Design review of a nanobody against a VOC domain-containing protein

The target was a VOC domain-containing protein from an unclassified Candidatus Omnitrophota bacterium, and the sequence used may be just one domain of it.

Target sequence: MRFGHVAITVSDLERSELFYEHVFGFLRIDKIRDKEFTISIMKKDGIVLELFSALNSLSFPGYRKNLETDLRTCGVKHFAFSVDDIEKEYNRLKDKGVEFLTGIKSLNAKTRYFFIRDPDGIFIEIVQDNE

Starting nanobody: QVQLVESGGGLVQAGGSLRLSCAASGSISGFNIMGWYRQAPGKERELVAAISRGGDANYADSVKGRFTISRDNAKNTVYLQMNSLKPEDTAVYYCNFLRIYVKSGGLNLDAYWGKGTPVTVSS

Modelled complex:
Amino acid sequence: MRFGHVAITVSDLERSELFYEHVFGFLRIDKIRDKEFTISIMKKDGIVLELFSALNSLSFPGYRKNLETDLRTCGVKHFAFSVDDIEKEYNRLKDKGVEFLTGIKSLNAKTRYFFIRDPDGIFIEIVQDNE
Amino acid sequence: QVQLVESGGGLVQAGGSLRLSCAASGSISGFNIMGWYRQAPGKERELVAAISRGGDANYADSVKGRFTISRDNAKNTVYLQMNSLKPEDTAVYYCNFLRIYVKSGGLNLDAYWGKGTPVTVSS
């Protein structure tokens, strides 16, 4: 068994495709259409991200747009990308104009991280874990 | 408004090379990302390559090692050097420029597209 995918609902499918393609190098490998949903299957290095676009989608709730209140909310929190060089990744993402929630912080002696938002305000963690 | 003008497409034999260029006209600048997509008949449009303002580039697996993207920030121009062309590279190539910025506490992404330049690779 291996991890299969994370799925997110987005308010503007083309915008989110462009974001994940250009910012993280995902490639759309499939697009599934039915009358209620369009789903873009995005892939990078064995990681699968599913982008759901729903007719009349509901707004991302305000209490999930703040990291502290989101962390206190039961359910799935965020997803993360592990990187080898967090300073390099921070600068790369800054060059691309993404929205940073935090600077680089330490969780413990071995783990450093920061958070960004995607176009819908979904939190993405970037983590360097020096095990 | 921004208009993107592609050039450099055409007919080439397999194994040949082409260099595409795309320039933005108008008063808008500050494009975080410039890139190239392609669409073959009956296929979905796919990312070929993209490059950030600082020069960080990424490529589709199908073109890695054969295509090179570069940009001139002063001229708001992106280039795609396409070497070792194959018949499966035949498509209409579109340039795509993105402005990504934060406004009113949210991320905004403005996408601009060229009209496309056809590339045909004959065997």

The site joined a helix carrying target Glu14, Leu18, Phe19, Glu21 and His22 to a helix end and loop running from Arg92 to Glu99. The nanobody's framework and CDR3 lay along the first helix, while all three CDRs reached the second stretch. Residues are numbered sequentially along each chain, not by an antibody scheme.

All structures and effects on binding here were computed, and none was tested experimentally. Each design was made from, and compared with, the best so far, called the working design. Swaps always refer to binder residues and came in pairs, so neither could be judged alone.

1. Should Gly105→Leu and Gly106→Asn be made, recognition of the target was predicted to deteriorate. Both CDR3 glycines had only grazed target Glu99, with Gly105 also near Arg117, and the variant could not be placed reliably. Glycine allows backbone turns that other residues resist, so the loop may have needed that freedom at one position. The starting design stayed.

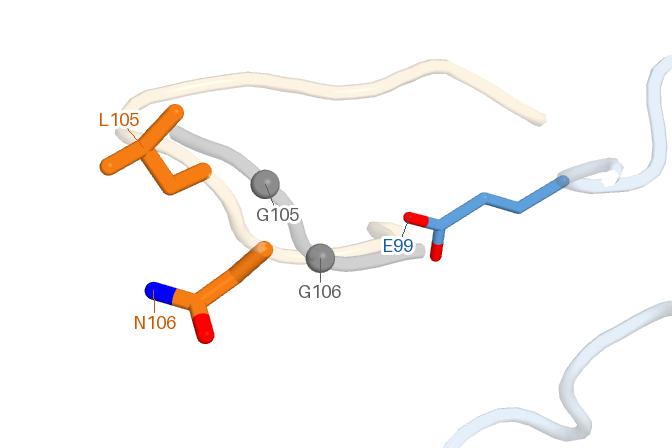
Gly105→Leu and Gly106→Asn near target Glu99, with old side chains gray, new ones orange and target residues blue. These views use one predicted model apiece and draw its polar contacts as dashes; the text goes by what most predictions agree on, which may be fewer bonds.

2. Once Val102→His and Gly105→Leu were made, the modeled interaction was undermined. In CDR3, Val102 had rested against target Glu99, and no dependable binding geometry emerged with the bulkier histidine. Leu105 was common to this setback and the last, which cast suspicion on it without proving it responsible. Both swaps were dropped.

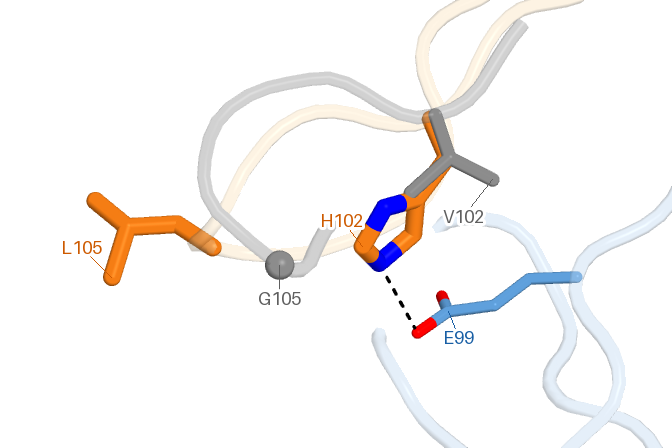
Val102→His and Gly105→Leu beside target Glu99.

3. Ile33→Met and Ser52→Thr on the target: probable severe impairment. Ile33 in CDR1 had touched target His22 and Lys96, while Ser52 in CDR2 had hydrogen-bonded to Asp95 and leaned on Lys96. The new complex was too uncertain to read, but a longer methionine or threonine's extra methyl could have crowded this corner. Neither was kept.

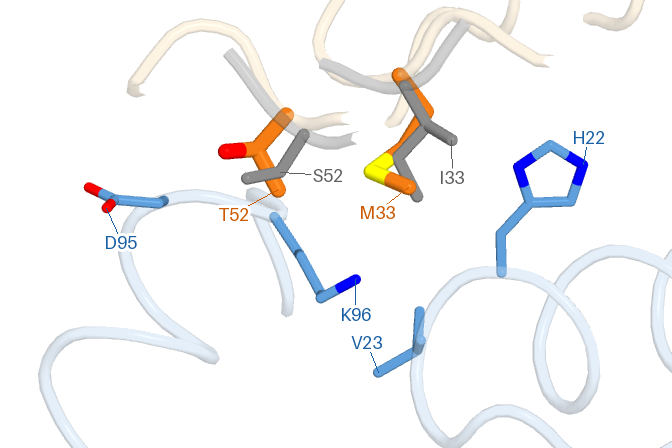
Ile33→Met and Ser52→Thr with target His22, Val23, Asp95 and Lys96.

4. With Val102→Thr and Gly106→Ile, the binder was predicted to hold the target more firmly. Thr102 kept valine's contact with target Glu99, offering a similar shape with a hydroxyl that may better suit a charged neighbor. Ile106 made no lasting contact. Binder Leu109 gained target Leu18, but Asp56 lost its salt bridge to Arg92 and Leu107 lost Val98, so the contacts did not readily explain the gain. This became the working design.

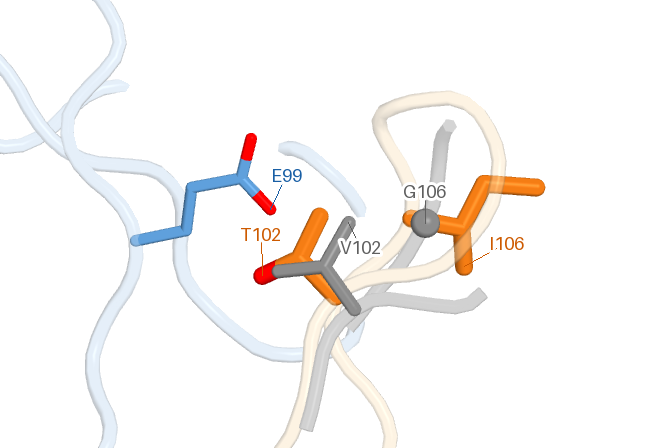
Val102→Thr and Gly106→Ile near target Glu99.

5. With Tyr101→Leu and Thr102→His, the binder's predicted hold loosened sharply. In CDR3, Tyr101 had only brushed target Gly97 and Thr102 had sat against Glu99; the variant found no trustworthy placement. Histidine at 102 had now appeared in two losing pairs, hinting that its ring fitted poorly, though the tyrosine may also have supported the loop. Both swaps were discarded.

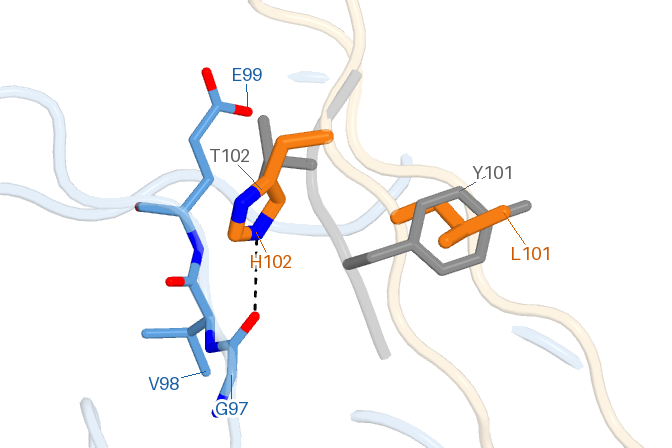
Tyr101→Leu and Thr102→His beside target Gly97, Val98 and Glu99.

6. Should Gly55→Asp and Ile100→Val be made, recognition was expected to deteriorate greatly. Gly55 in CDR2 had been at the edge of target Asp95, and Ile100 in CDR3 had covered Gly97. The resulting arrangement was unreliable. Putting one carboxylate near another was a plausible cause, as was disturbing a glycine turn. The working design stood.

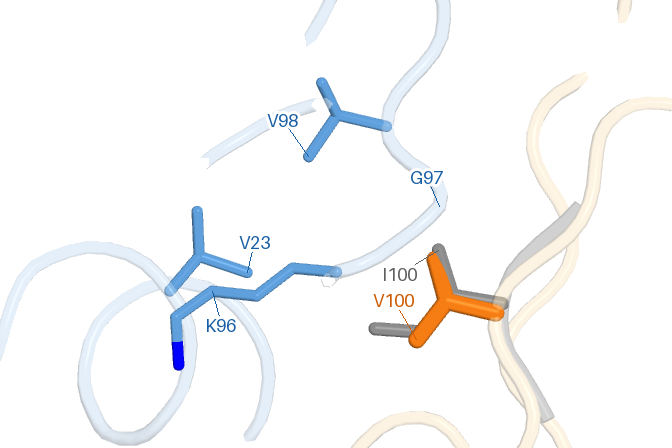
Ile100→Val with target Val23, Lys96, Gly97 and Val98.

7. Once Asn32→Asp and Leu109→Arg were made, the computed interaction was badly undermined. Asn32 in CDR1 had touched target Lys96, and Leu109 in CDR3 had nestled among Arg15, Leu18 and Phe19. No credible complex formed in the model. Arginine would have brought positive charge onto a largely nonpolar patch next to Arg15, which may have outweighed any attraction between Asp32 and Lys96. Neither swap was retained.

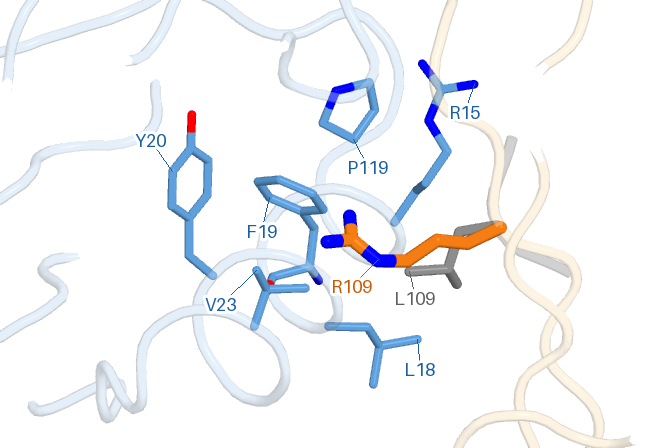
Leu109→Arg overlaid on the earlier design's pose, near target Arg15, Leu18 and Phe19.

8. Leu98→Met and Ala111→Arg on the target: probable heavy impairment. In CDR3, Leu98 had lain against target Leu18 and His22, with Ala111 just reaching Leu18. The variant's position was left unresolved. Methionine may have fitted less snugly than leucine, and a long, charged arginine seemed a poor partner for Leu18. The pair was set aside.

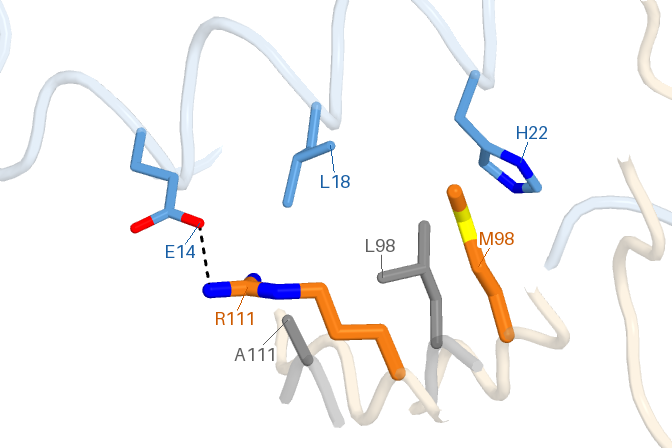
Leu98→Met and Ala111→Arg with target Glu14, Leu18 and His22.

9. With Ala50→Glu and Tyr101→Arg, the binder was predicted to hold the target far less firmly. Ala50 in CDR2 had made glancing contact with target His22, as had Tyr101 with Gly97, and the variant could not be positioned with confidence. Glutamate may have been too large for that space or repelled by target Glu21, although losing the tyrosine again could also have mattered. Nothing was carried forward.

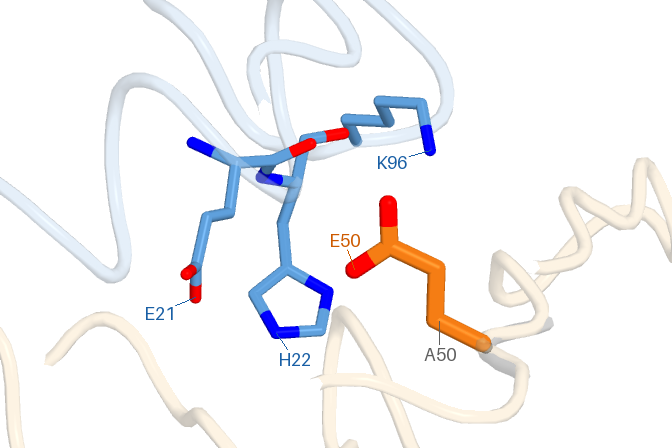
Ala50→Glu superimposed on the earlier design's pose, with target Glu21, His22 and Lys96.

10. With Thr102→Ile and Leu107→Ile, the binder's modeled hold loosened greatly. Thr102 had met target Glu99, and Leu107, also in CDR3, had rested on Phe19 and Pro119. These modest changes left no reliable complex, and the old contacts did not explain so large a loss. Isoleucine branches closer to the backbone than leucine, which might have altered the loop. Both were dropped.

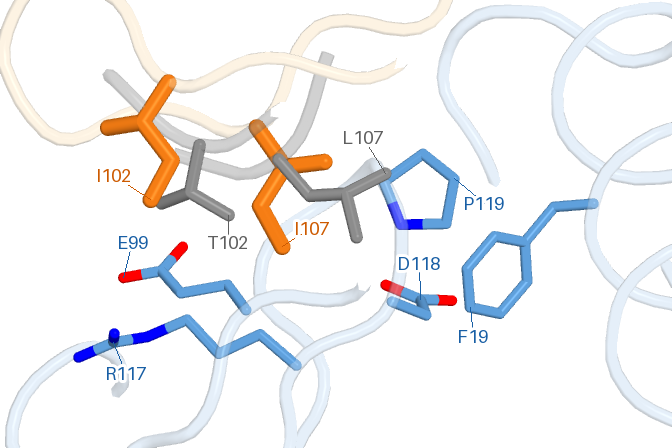
Thr102→Ile and Leu107→Ile near target Phe19, Glu99 and Pro119.

11. Should Gly54→Lys and Ala111→Leu be made, recognition was predicted to deteriorate steeply. The backbone of Gly54 in CDR2 had hydrogen-bonded to target Asp95, while Ala111 had skimmed Leu18. The new binding geometry was uncertain. Lysine might have distorted the turn despite its complementary charge, or leucine might have overfilled the space beside Leu18. The working design remained.

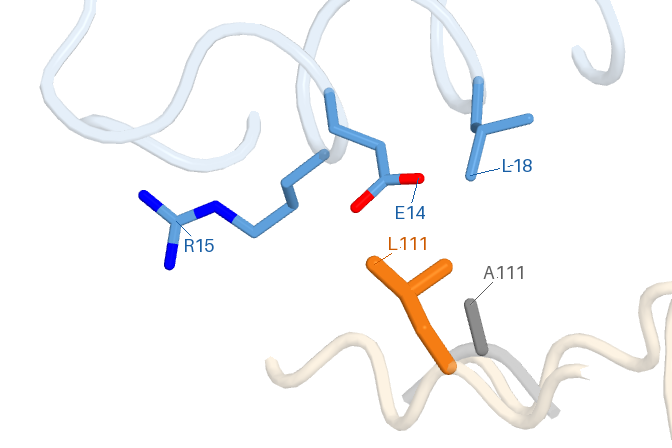
Ala111→Leu beside target Glu14, Arg15 and Leu18.

12. Once Ile33→Asn and Ala111→Val were made, the predicted interaction was greatly strengthened. Asn33 kept isoleucine's contacts with target His22 and Lys96 and added a hydrogen bond to the Lys96 backbone. Val111 sat properly against Leu18, which alanine had scarcely reached. A new polar anchor and a better-filled nonpolar gap could both have contributed. Binder Leu47, Ala50 and Asp56 gained contact with target Glu21, His22 and Arg92 respectively, while Tyr37 lost His22 and Leu109 lost Leu18. This became the working design.

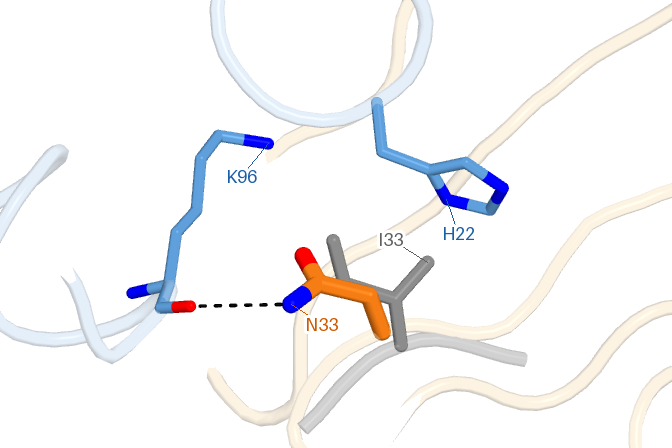
Ile33→Asn with target His22 and Lys96.

13. Arg53→Lys and Leu98→His on the target: probable major impairment. Arg53 in CDR2 had only a marginal contact with target Asp95, whereas Leu98 had bridged Leu18 and His22. The model gave no dependable placement. Since lysine preserved the charge, a polar ring replacing leucine seemed the likelier problem, consistent with the earlier loss involving Met98. Neither swap was adopted.

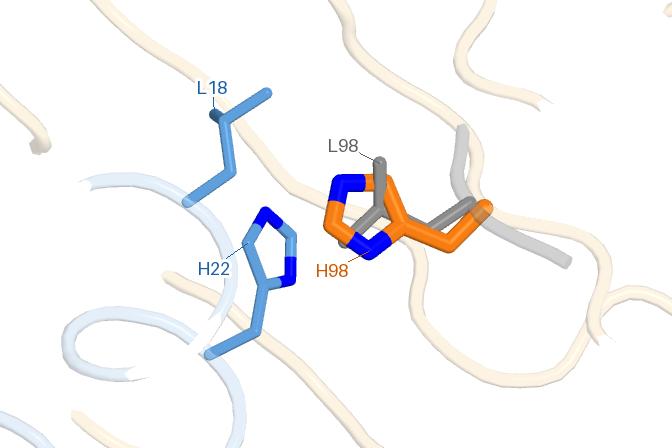
Leu98→His laid onto the earlier design's pose, beside target Leu18 and His22.

14. With Asn33→Asp and Leu107→Tyr, the binder was expected to hold the target much less firmly. Asp33 hydrogen-bonded to target His22 and formed a salt bridge with Lys96, but lost the bond to the Lys96 backbone, for which aspartate's side chain has no donor. Binder Asp56 lost its own bridge to Lys96, suggesting that the charge pairing had merely moved. Tyr107 kept Phe19 and Pro119, trading Val98 for Glu99 and Asp118. Despite new hydrogen bonds from binder Tyr37 and Asn58, the pair was rejected.

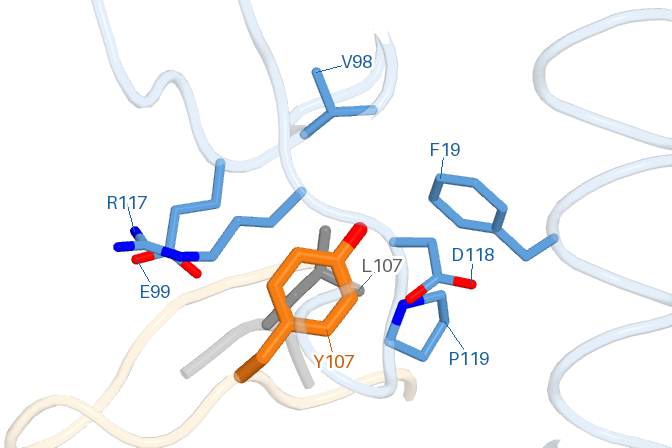
Leu107→Tyr among target Phe19, Val98, Glu99, Asp118 and Pro119.

15. With Gly55→Ile and Leu107→Arg, the binder's computed hold loosened. Arg107 left target Phe19, Val98 and Pro119 for a salt bridge with Glu99, which binder Thr102 no longer touched. Ile55 made no persistent contact where glycine had grazed Asp95. An exposed salt bridge may have been poor compensation for lost nonpolar contact, or CDR2 may have needed its glycine. Both swaps were discarded.

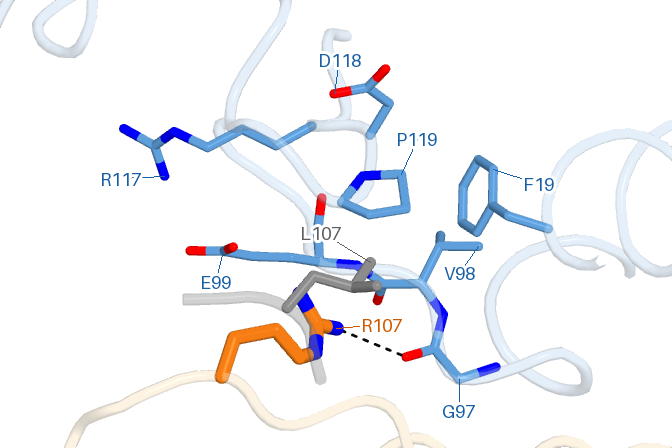
Leu107→Arg with target Phe19, Val98, Glu99 and Pro119.

16. Should Ile100→Ser and Leu107→Gln be made, recognition was predicted to continue essentially unaltered. Ser100 stayed against target Gly97, and both new side chains hydrogen-bonded to its backbone. Gln107 gave up Phe19, Val98 and Pro119 and touched Glu99, which binder Thr102 lost. The new bonds, with added contacts from binder Asn32, Asn96 and Trp113, may have offset those losses. The working design was retained.

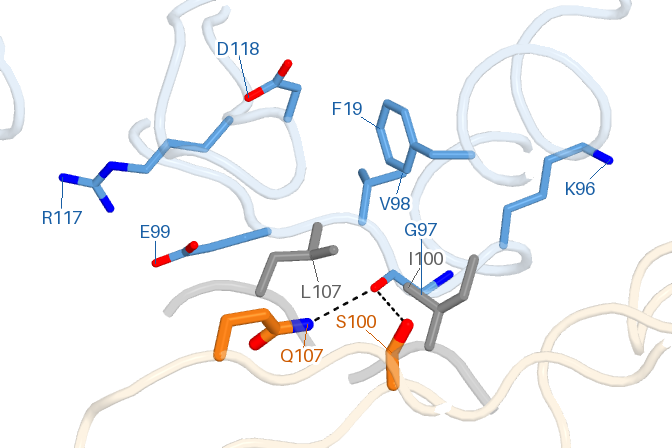
Ile100→Ser and Leu107→Gln near target Phe19, Gly97, Val98 and Glu99.

17. Once Asp56→Gln and Asn58→Asp were made, the modeled interaction was severely undermined. In CDR2, Asp56 had formed salt bridges with target Arg92 and Lys96; neutral Gln56 merely touched Arg92. Asp58 stayed against Gly25 but lost asparagine's hydrogen bond to the His22 backbone. Moving the negative charge thus removed polar links at both positions, which probably explained the loss. Neither swap was kept.

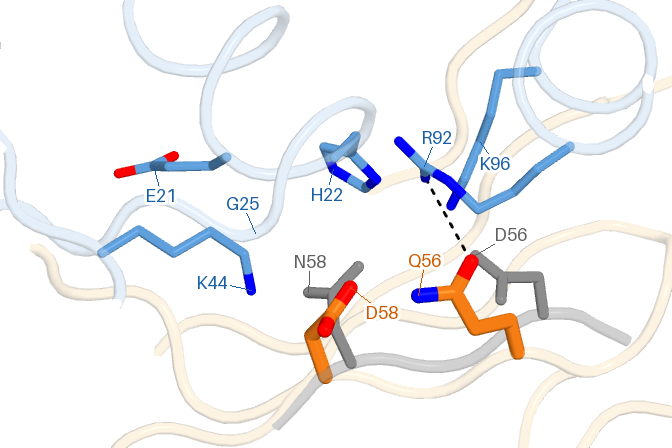
Asp56→Gln and Asn58→Asp with target His22, Gly25, Arg92 and Lys96.

18. Ile100→Leu and Leu107→Phe on the target: probable wash. Leu100 kept target Gly97 and reached Phe19. Phe107 lost Phe19, kept Val98 and Pro119, and picked up Glu99 as binder Thr102 let it go. Much the same surface appeared to be covered by different residues, and the working design stayed.

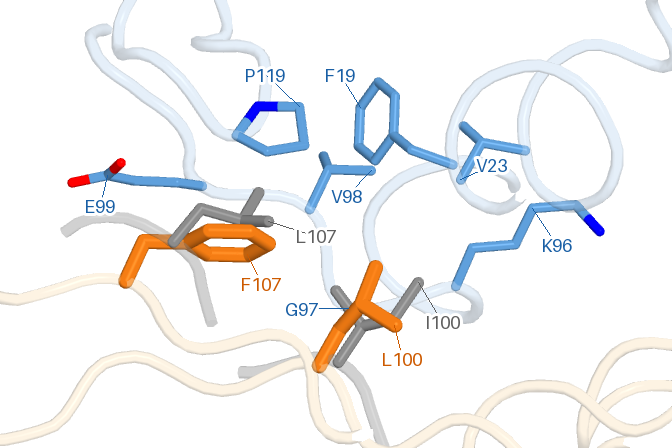
Ile100→Leu and Leu107→Phe among target Phe19, Gly97, Val98, Glu99 and Pro119.

The best overall was design 12, carrying Ile33→Asn, Val102→Thr, Gly106→Ile and Ala111→Val. It was predicted to bind far better than the starting nanobody, with a confidently modeled interface.

Final sequence: QVQLVESGGGLVQAGGSLRLSCAASGSISGFNNMGWYRQAPGKERELVAAISRGGDANYADSVKGRFTISRDNAKNTVYLQMNSLKPEDTAVYYCNFLRIYTKSGILNLDVYWGKGTPVTVSS

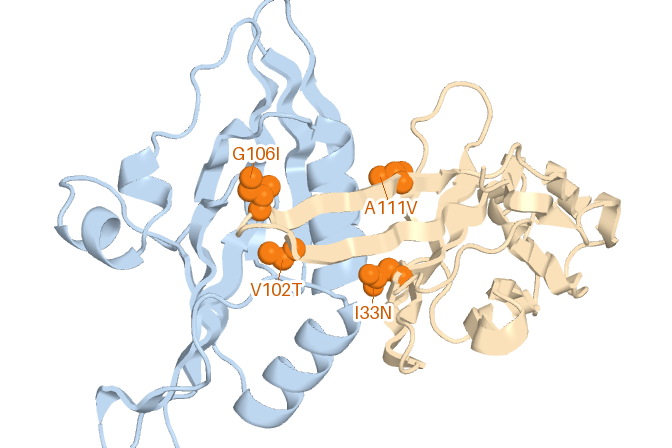
The whole final complex, with the target pale blue, the binder pale orange and side chains that differ from the start as orange spheres.

The predictions favored nonpolar cover over target Leu18 and Phe19, supplied by binder Leu98, Leu109 and a compact Val111. Around target His22 and Arg92 to Lys96, they favored precise polar partners: Asn33 and Asn58 bonding to backbone, Ser52 and Gly54 meeting Asp95, Asn96 meeting His22, and an acidic Asp56 between Arg92 and Lys96. Framework Tyr37, Glu44 and Arg45, never varied, paired with target Glu21, Arg33 and Glu14 respectively. Small threonine suited position 102 beside Glu99, while positions 100 and 107 accepted either nonpolar or hydrogen-bonding residues in certain combinations.

With the caution that every swap had a partner, the predictions argued against arginine at 107, 109 or 111, aspartate in place of Asn33 or Asn58, glutamate at 50 and histidine at 102. They also disfavored neutralizing Asp56 or replacing Leu98, Tyr101 or the glycines at 54, 55 and 105.